# Designing a minibinder against a Fis family regulator

The target was a Fis family transcriptional regulator from Burkholderiaceae, possibly just one domain of the protein. Its binding site was mostly helical, with a loop near the N-terminus along one edge, and mixed aliphatic and aromatic patches with several arginines.

Target sequence: MSKRRRHRGRPARETGALPSVIRFSRGAELQLQLVPHVELEKLRDGTATEESWHTLAFRINVGQMLAQQHFAHAGDVLDAMARGVVAVAEVGKRFRRVGRFGCTGDEFRAIGAALTLTDDMQEATTRRQQLHATQTVYALATQRGAAATGELLPTRHA

Starting minibinder, 89 residues: FYLYFFFEVLFQMKDIYRDLGIKILKILEEIFDDEGKDFDKYLKKLKKNVKEAAKKNKGSSEDADEIIKLLKAALKDINKEFKKEKKKK

This is the structural model for those sequences.
Amino acid sequence: MSKRRRHRGRPARETGALPSVIRFSRGAELQLQLVPHVELEKLRDGTATEESWHTLAFRINVGQMLAQQHFAHAGDVLDAMARGVVAVAEVGKRFRRVGRFGCTGDEFRAIGAALTLTDDMQEATTRRQQLHATQTVYALATQRGAAATGELLPTRHA
Amino acid sequence: FYLYFFFEVLFQMKDIYRDLGIKILKILEEIFDDEGKDFDKYLKKLKKNVKEAAKKNKGSSEDADEIIKLLKAALKDINKEFKKEKKKK
Repeated sequence: MSKRRRHRGRPARETGALPSVIRFSRGAELQLQLVPHVELEKLRDGTATEESWHTLAFRINVGQMLAQQHFAHAGDVLDAMARGVVAVAEVGKRFRRVGRFGCTGDEFRAIGAALTLTDDMQEATTRRQQLHATQTVYALATQRGAAATGELLPTRHA
Repeated sequence: FYLYFFFEVLFQMKDIYRDLGIKILKILEEIFDDEGKDFDKYLKKLKKNVKEAAKKNKGSSEDADEIIKLLKAALKDINKEFKKEKKKK
């Protein structure tokens, strides 16, 4: 009866199983494009988790990298992505301050617009471009030791 | 092309999975630098790294197989891009 304690000797330091997103994708590409949009709804309805926020932050940072690398001439795209980055960062800062996830109506609209633009840019870019943007976001987060994705790409506080 | 979800998930995990993500990204960059010349070599490298990471984490072979499926699909899409470039001649 007690044999499982030895098997679970280090469950708190390492999750022995792969993350839920990888297991979710095992279901034959079930709406992976929709995942960030679903997580955004969770910010509005009060059911968001830290995983929800990380998904949003990572996706939005990839979109900002795509915009900066391949759409730098499109000021409207750059501005909309910047507003989404600021909004997701403010959601994260508020969570660190008060312990709850939520967003204002303006934040919801800014993040939603940024997600849609990211989807559009992904359709308009090559696989190499998408991978390079993802690599840049991942390397910055890992190499700089950022704990939350809201600190990955520079934005002004104002 | 949904590989960014894979890397997003690895980013949130413990350091051992972050190292796997770094290694996979480097291999994918090498494929682009080599213009897909030796696709089977890169697929073999990816499989090796995923299996080693799963073994170190006591992960199931099913989890490793799912990661390999995703990477293989991504490599096939990348390889189609290289073959299309060659056919333009």

All structures and outcomes here came from computational prediction, and none was tested experimentally.

The binder's helix 1, rich in aromatic residues, ran across the site from target Leu32 to Tyr138. Helix 2 followed the target from Arg128 to Thr142, and helix 4 reached target Leu18, Arg26 and Arg127. Each round mutated the best design so far, called the reference, and compared the variant with it.

## Helix 1 and the surface around target Tyr138

With Glu8→Tyr/Ile67→Gly installed in round 1, the binder was predicted to be inferior to the starting design. Glu8, on helix 1, had hydrogen-bonded to both the side chain and backbone of target Thr55 and lain against Phe58, while Ile67, on helix 4, had covered target Leu18. The variant could not be placed reliably. Tyrosine cannot mimic a carboxylate, and glycine removes a greasy side chain and tends to weaken a helix, so either could have been responsible.

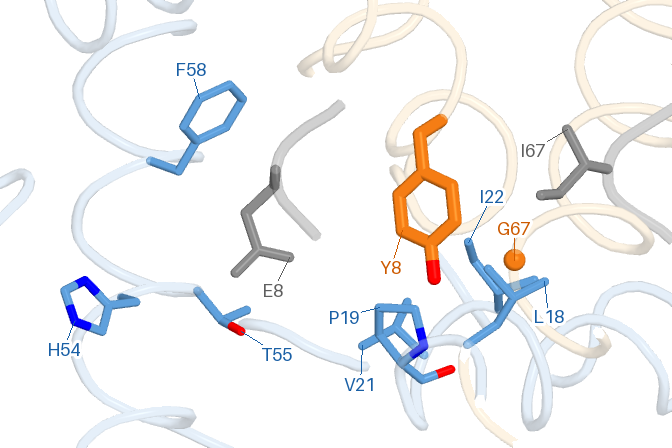
Glu8→Tyr/Ile67→Gly laid onto the earlier design's pose near target Leu18, Thr55 and Phe58, with old side chains gray, new ones orange and target residues blue. These views use one predicted model apiece and draw its polar contacts as dashes; only those that persist from model to model count as bonds in the text.

In round 2, Val9→Phe seemed to leave the predicted affinity where it was. The valine, on helix 1, had rested on target Pro19, Val21 and Ile22. The ring kept Pro19 and Ile22 and exchanged Val21 for Leu18, apparently an even trade on a hydrophobic patch with room to spare. Val9 stayed.

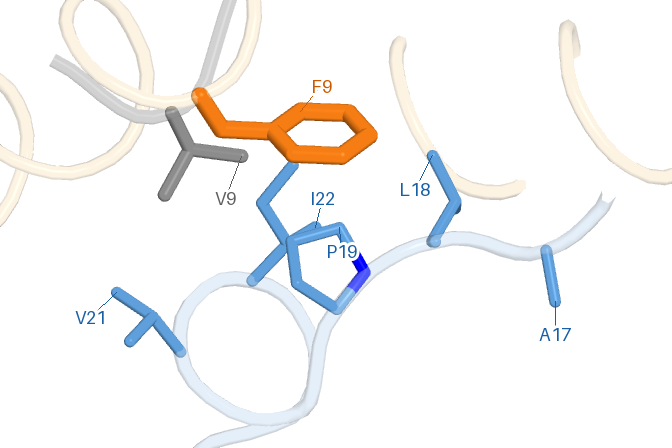
Val9→Phe beside target Leu18, Pro19, Val21 and Ile22.

The Gly21→Tyr variant of round 3 was expected to bind less tightly than the reference. Gly21, on helix 2, had only grazed target Tyr138, and with tyrosine there the complex had no dependable arrangement. The glycine may have been leaving space that the target's ring or the binder's own helices needed.

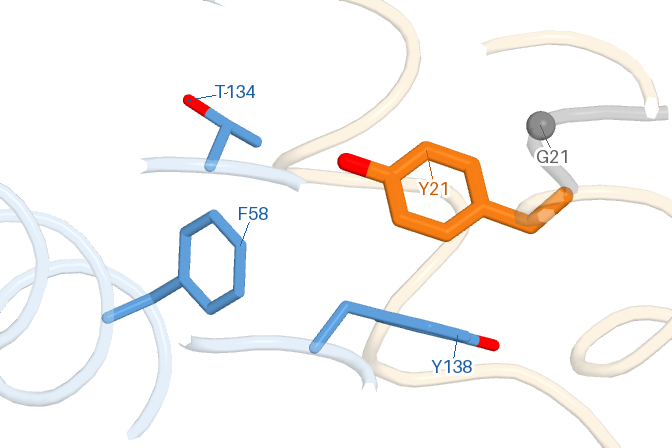
Gly21→Tyr near target Phe58, Thr134 and Tyr138.

Round 4 introduced Phe7→His/Leu28→Ile, and the model judged this an inferior binder. Phe7, on helix 1, had sat against target Thr134 and Tyr138, and Leu28, on helix 2, against Leu131. Where the variant bound was uncertain. Histidine is more polar than phenylalanine, and isoleucine branches closer to the backbone than leucine, so either might have spoiled a close nonpolar fit.

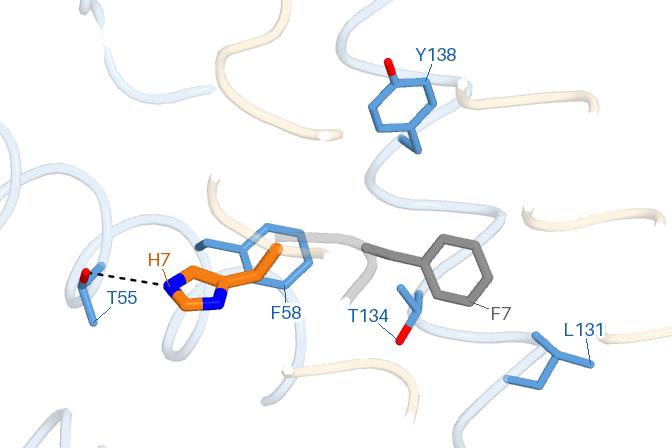
Phe7→His near target Phe58, Leu131, Thr134 and Tyr138.

Phe6→Arg, in round 5, appeared to lower the computed affinity. This helix 1 phenylalanine had merely brushed target Ile22, yet the arginine variant had no convincing binding mode. So small a contact hardly explains the result; the ring may have been supporting the binder's own fold.

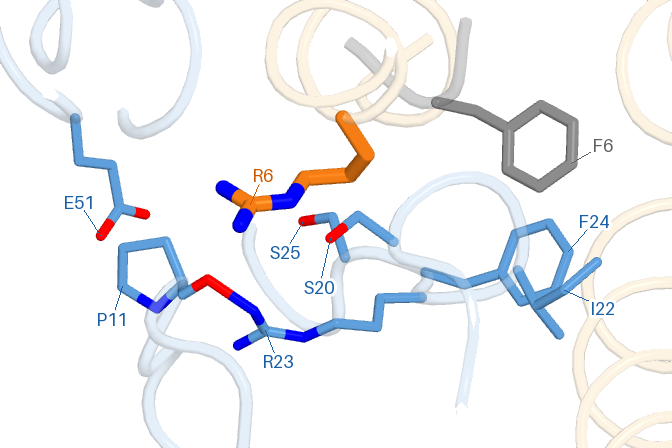
Phe6→Arg near target Ile22, Arg23 and Phe24.

Round 6's Arg18→Tyr was predicted to give looser binding than the reference. Arg18, on helix 2, had hydrogen-bonded to target Tyr138 through its main chain, and the variant could not be positioned with any certainty. Tyrosine has the same main-chain groups, so that bond offers no clear explanation. The starting design remained the reference.

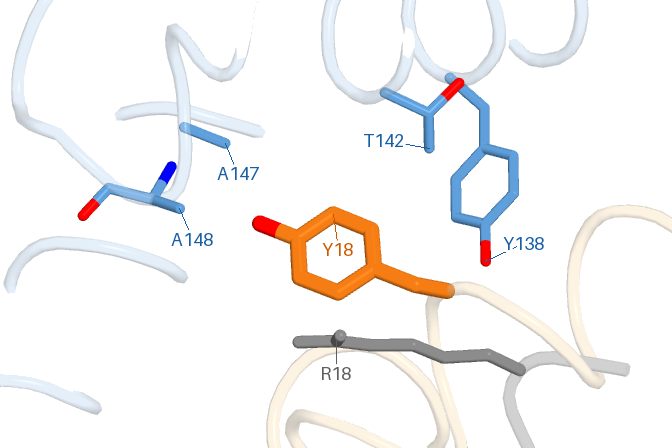
Arg18→Tyr near target Tyr138 and Thr142.

## Helix 2 at target Arg128

With Glu29→Asp installed on helix 2 in round 7, the binder was modelled as superior. The glutamate had made only glancing contact with target Gln135. The aspartate formed a salt bridge and a main-chain hydrogen bond with target Arg128, and hydrogen-bonded to His132. Elsewhere, binder Lys14 picked up target Thr15, and binder Ile22 lost Thr142. Since the charge was unchanged, the gain probably came from placement, with the shorter side chain holding its carboxylate where the target could use it. This variant became the reference.

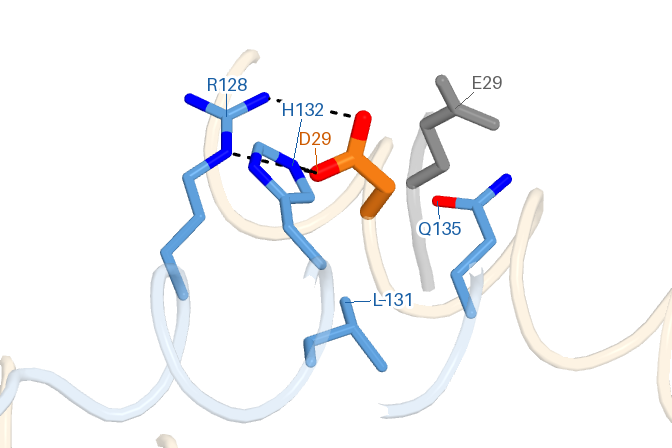
Glu29→Asp among target Arg128, Leu131, His132 and Gln135.

## Helix 1 between target Phe58 and Tyr138

In round 8, Phe7→Trp left the predicted affinity far lower. In the reference, Phe7 nestled among target Phe58, Thr134 and Tyr138; with tryptophan, no trustworthy complex emerged. The indole is also aromatic, but it is larger and carries a polar NH, and this pocket probably suited the size and character of a plain phenyl ring.

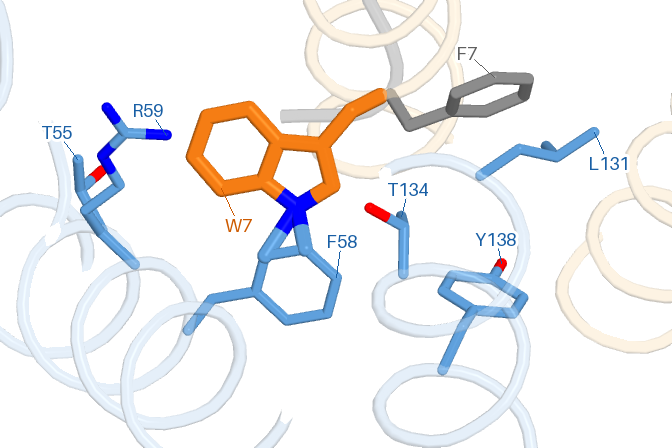
Phe7→Trp among target Phe58, Thr134 and Tyr138.

The Phe7→Trp/Lys14→Val variant of round 9 was expected to bind far less tightly than the reference. Besides disturbing the same pocket, it replaced a loop lysine that had lain along target Glu14 and Thr15, and again its placement was unreliable. Tryptophan alone had produced a large drop, so all that can be said of the valine is that it did not rescue the design.

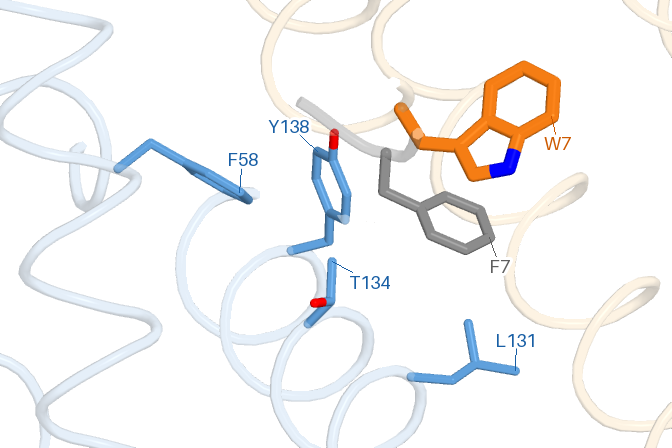
Phe7→Trp in the double mutant, with target Phe58, Leu131, Thr134 and Tyr138.

## Target Arg127 and the neighbouring helical face

With Glu81→Asp on helix 4, round 10 produced a binder predicted to be equivalent. Glu81 had formed a salt bridge with target Arg127 in the starting design, but in the reference it simply leaned on that residue. Aspartate restored the bridge. Among other adjustments, binder Tyr4 gained a hydrogen bond to target Arg59, and Val9 lost touch with target Ile22. An exposed ion pair competes with water and may be worth little, and the mutation was not kept.

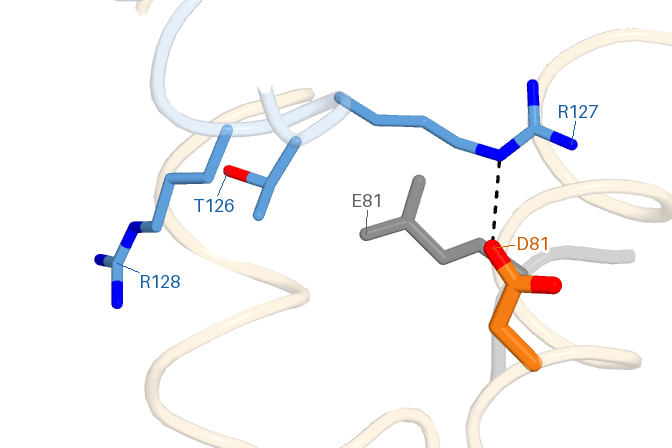
Glu81→Asp beside target Thr126, Arg127 and Arg128.

Leu10→Phe, in round 11, seemed to leave the modelled affinity unchanged. Both side chains reached from helix 1 to target Tyr138, and the ring found no new partner. Either hydrophobic residue apparently served, and leucine was retained.

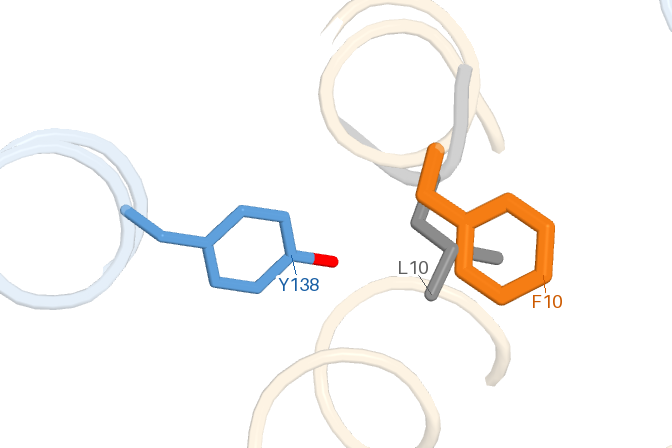
Leu10→Phe next to target Tyr138.

Round 12's Asp77→Gln variant was predicted to bind less tightly than the reference. Asp77, on helix 4, had lain against target Arg127 and formed a salt bridge with it. The neutral glutamine hydrogen-bonded to target Glu29 instead, and binder Lys14 lost Thr15. The new bond probably did not compensate for leaving the arginine, which suggests that an acid mattered more here than at position 81.

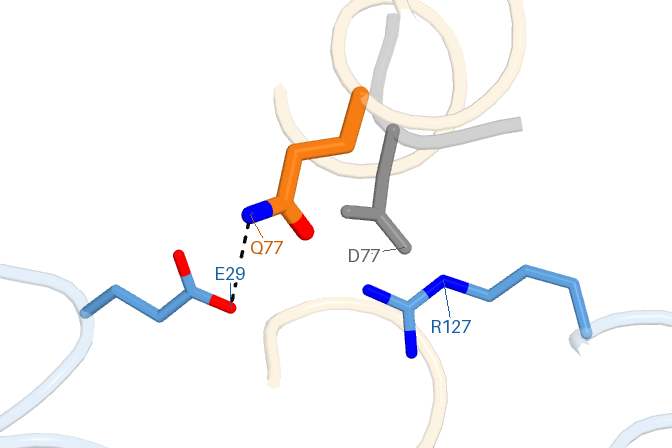
Asp77→Gln near target Glu29 and Arg127.

With Glu81→Ser installed in round 13, the binder was predicted to be far superior. Serine touched target Arg127 just as the glutamate had, while binder Phe1 gained target Asp119 and Lys14 lost Thr15. These modest changes do not account for so large a gain. Shortening the acid to aspartate had made no real difference, so perhaps removing the charge helped, with binder Asp77 already pairing with the arginine. The serine variant became the reference.

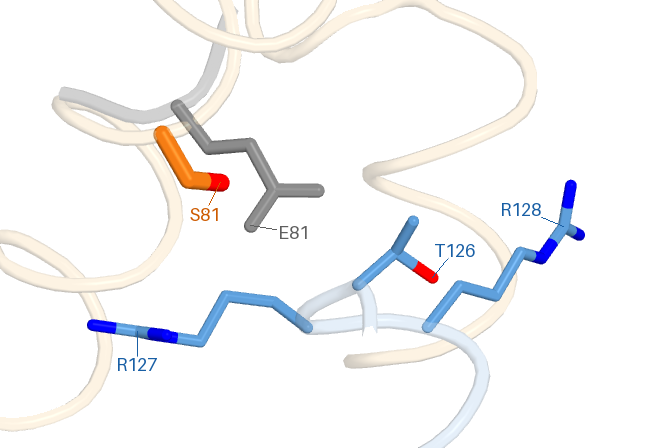
Glu81→Ser beside target Thr126, Arg127 and Arg128.

In round 14, Phe32→Tyr left the computed affinity about where it was. The helix 2 phenylalanine had lain across target Arg127, Arg128 and Leu131, and tyrosine kept Arg128 and Leu131. Binder Asp29 lost its main-chain hydrogen bond to Arg128, while Tyr2 gained a bond to the backbone of target Glu29. The added hydroxyl seemed tolerated but unproductive, and Phe32 stayed.

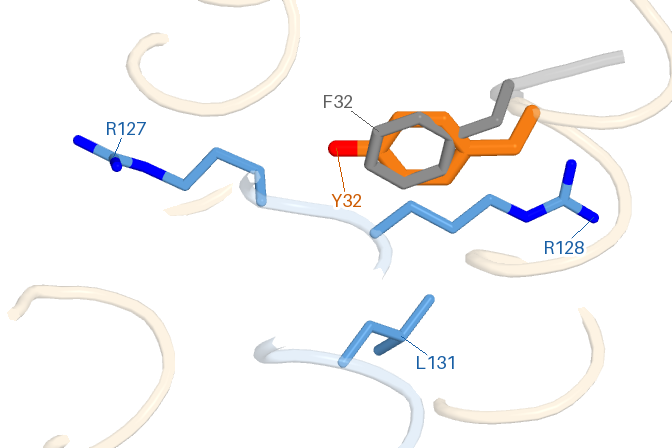
Phe32→Tyr near target Arg127, Arg128 and Leu131.

The Glu85→Arg variant of round 15 was expected to bind far less tightly than the reference. Glu85, on helix 4, had touched target Thr126 and hydrogen-bonded to the backbone of Arg127, whereas arginine made no lasting contact. Binder Phe1 gained Arg127 but lost target Gln33 and Asp119, and Phe5 lost Val21. The charge reversal removed a hydrogen-bond acceptor and put a cation near target Arg127 and Arg128, both plausible penalties.

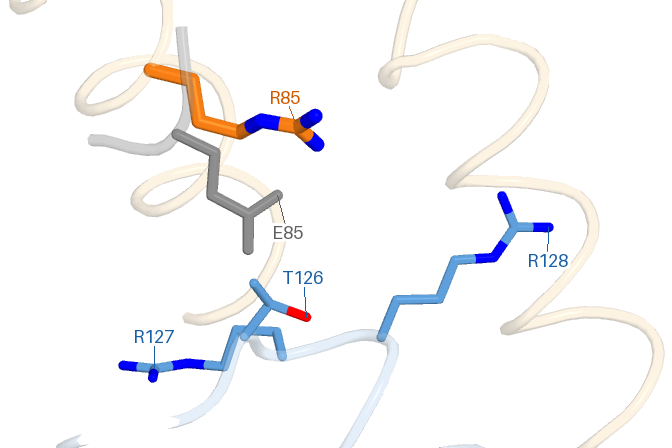
Glu85→Arg near target Thr126, Arg127 and Arg128.

## Target Arg59 and the N-terminal loop

With Tyr4→Phe/Asp63→Glu installed in round 16, the model predicted a superior binder. On helix 1, Phe4 kept the tyrosine's contacts with target Arg59, Val62, Gln122 and Gln130; on helix 4, Glu63 lay against target Leu18 as the aspartate had. Binder Phe5 lost target Ile22. These contacts leave the gain unexplained. Tyr4 had no hydrogen bond to the target in this reference, so its hydroxyl may have been a burden, and glutamate generally suits a helix better than aspartate. Neither mutation was tested alone, and both were carried forward.

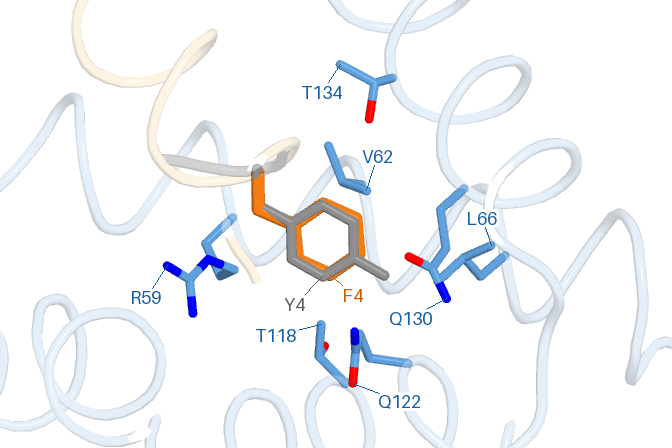
Tyr4→Phe among target Arg59, Val62, Gln122 and Gln130.

Val9→Gln, in round 17, appeared to leave the predicted affinity far lower. Valine had sat on target Pro19 and Ile22, but glutamine only skimmed Pro19, Ser20 and Phe24, and the binder shifted on the target. Binder Phe1 lost target Glu29, Leu32 and Asp119, while Phe4 gained Thr134 and Tyr17 gained Leu18. Since the bulkier phenylalanine had been tolerated earlier, polarity was a likelier problem than size.

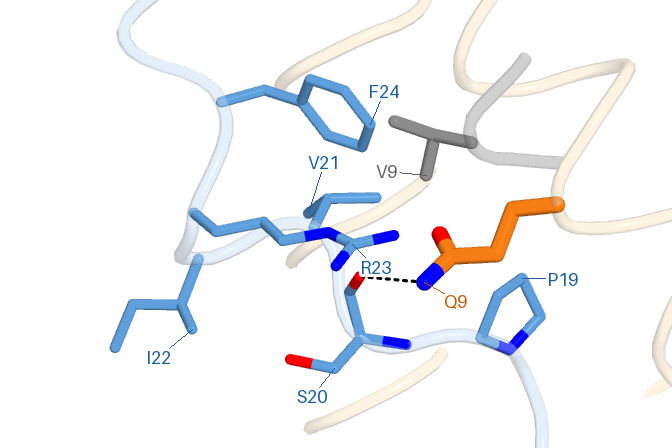
Val9→Gln near target Pro19, Ser20, Ile22 and Phe24.

## What the target wants

The best design was the round 16 variant, carrying Tyr4→Phe/Glu29→Asp/Asp63→Glu/Glu81→Ser. It was predicted to bind far better than the starting design, and its interface was modelled with confidence.

Final sequence: FYLFFFFEVLFQMKDIYRDLGIKILKILDEIFDDEGKDFDKYLKKLKKNVKEAAKKNKGSSEEADEIIKLLKAALKDINKSFKKEKKKK

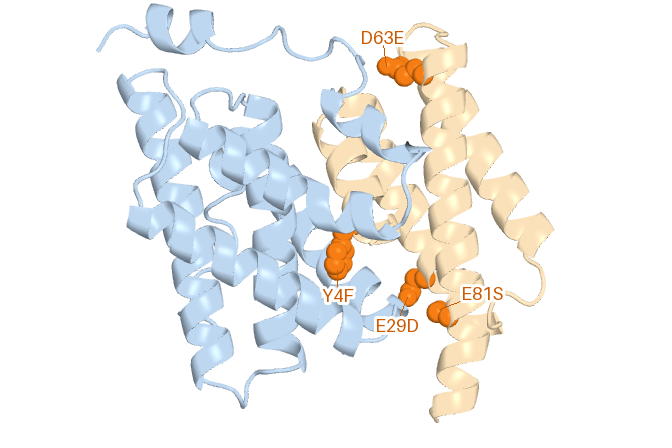
The final complex, with the target pale blue, the binder pale orange and the side chains that differ from the start as orange spheres.

The predictions favored a largely nonpolar helix 1. Binder Phe1, Tyr2 and Phe5 gathered around target Leu32, Phe4 lay against Arg59 and Val62, and Phe7 and Phe11 met Phe58 and Tyr138. Of these, Phe7 was probed most and looked restrictive, whereas positions 9 and 10 accepted either their aliphatic residue or phenylalanine. On helix 2, Leu25, Leu28 and Phe32 covered target Leu131, and tyrosine also served at 32.

Against the target's arginines, the predictions favored well-placed acids: binder Asp29 and Asp33 at Arg128, Asp77 at Arg127, and Glu85 near Thr126. Glu8 also paired with Arg59, though it was never mutated alone. Position 81 was the exception, where a small, neutral serine did much better than the acids.

The predictions argued against tryptophan at binder position 7, glutamine at 9 or 77, arginine at 6 or 85, and tyrosine at 18 or 21. Phe6 and Gly21 scarcely met the target, so even positions with little contact should be changed with care.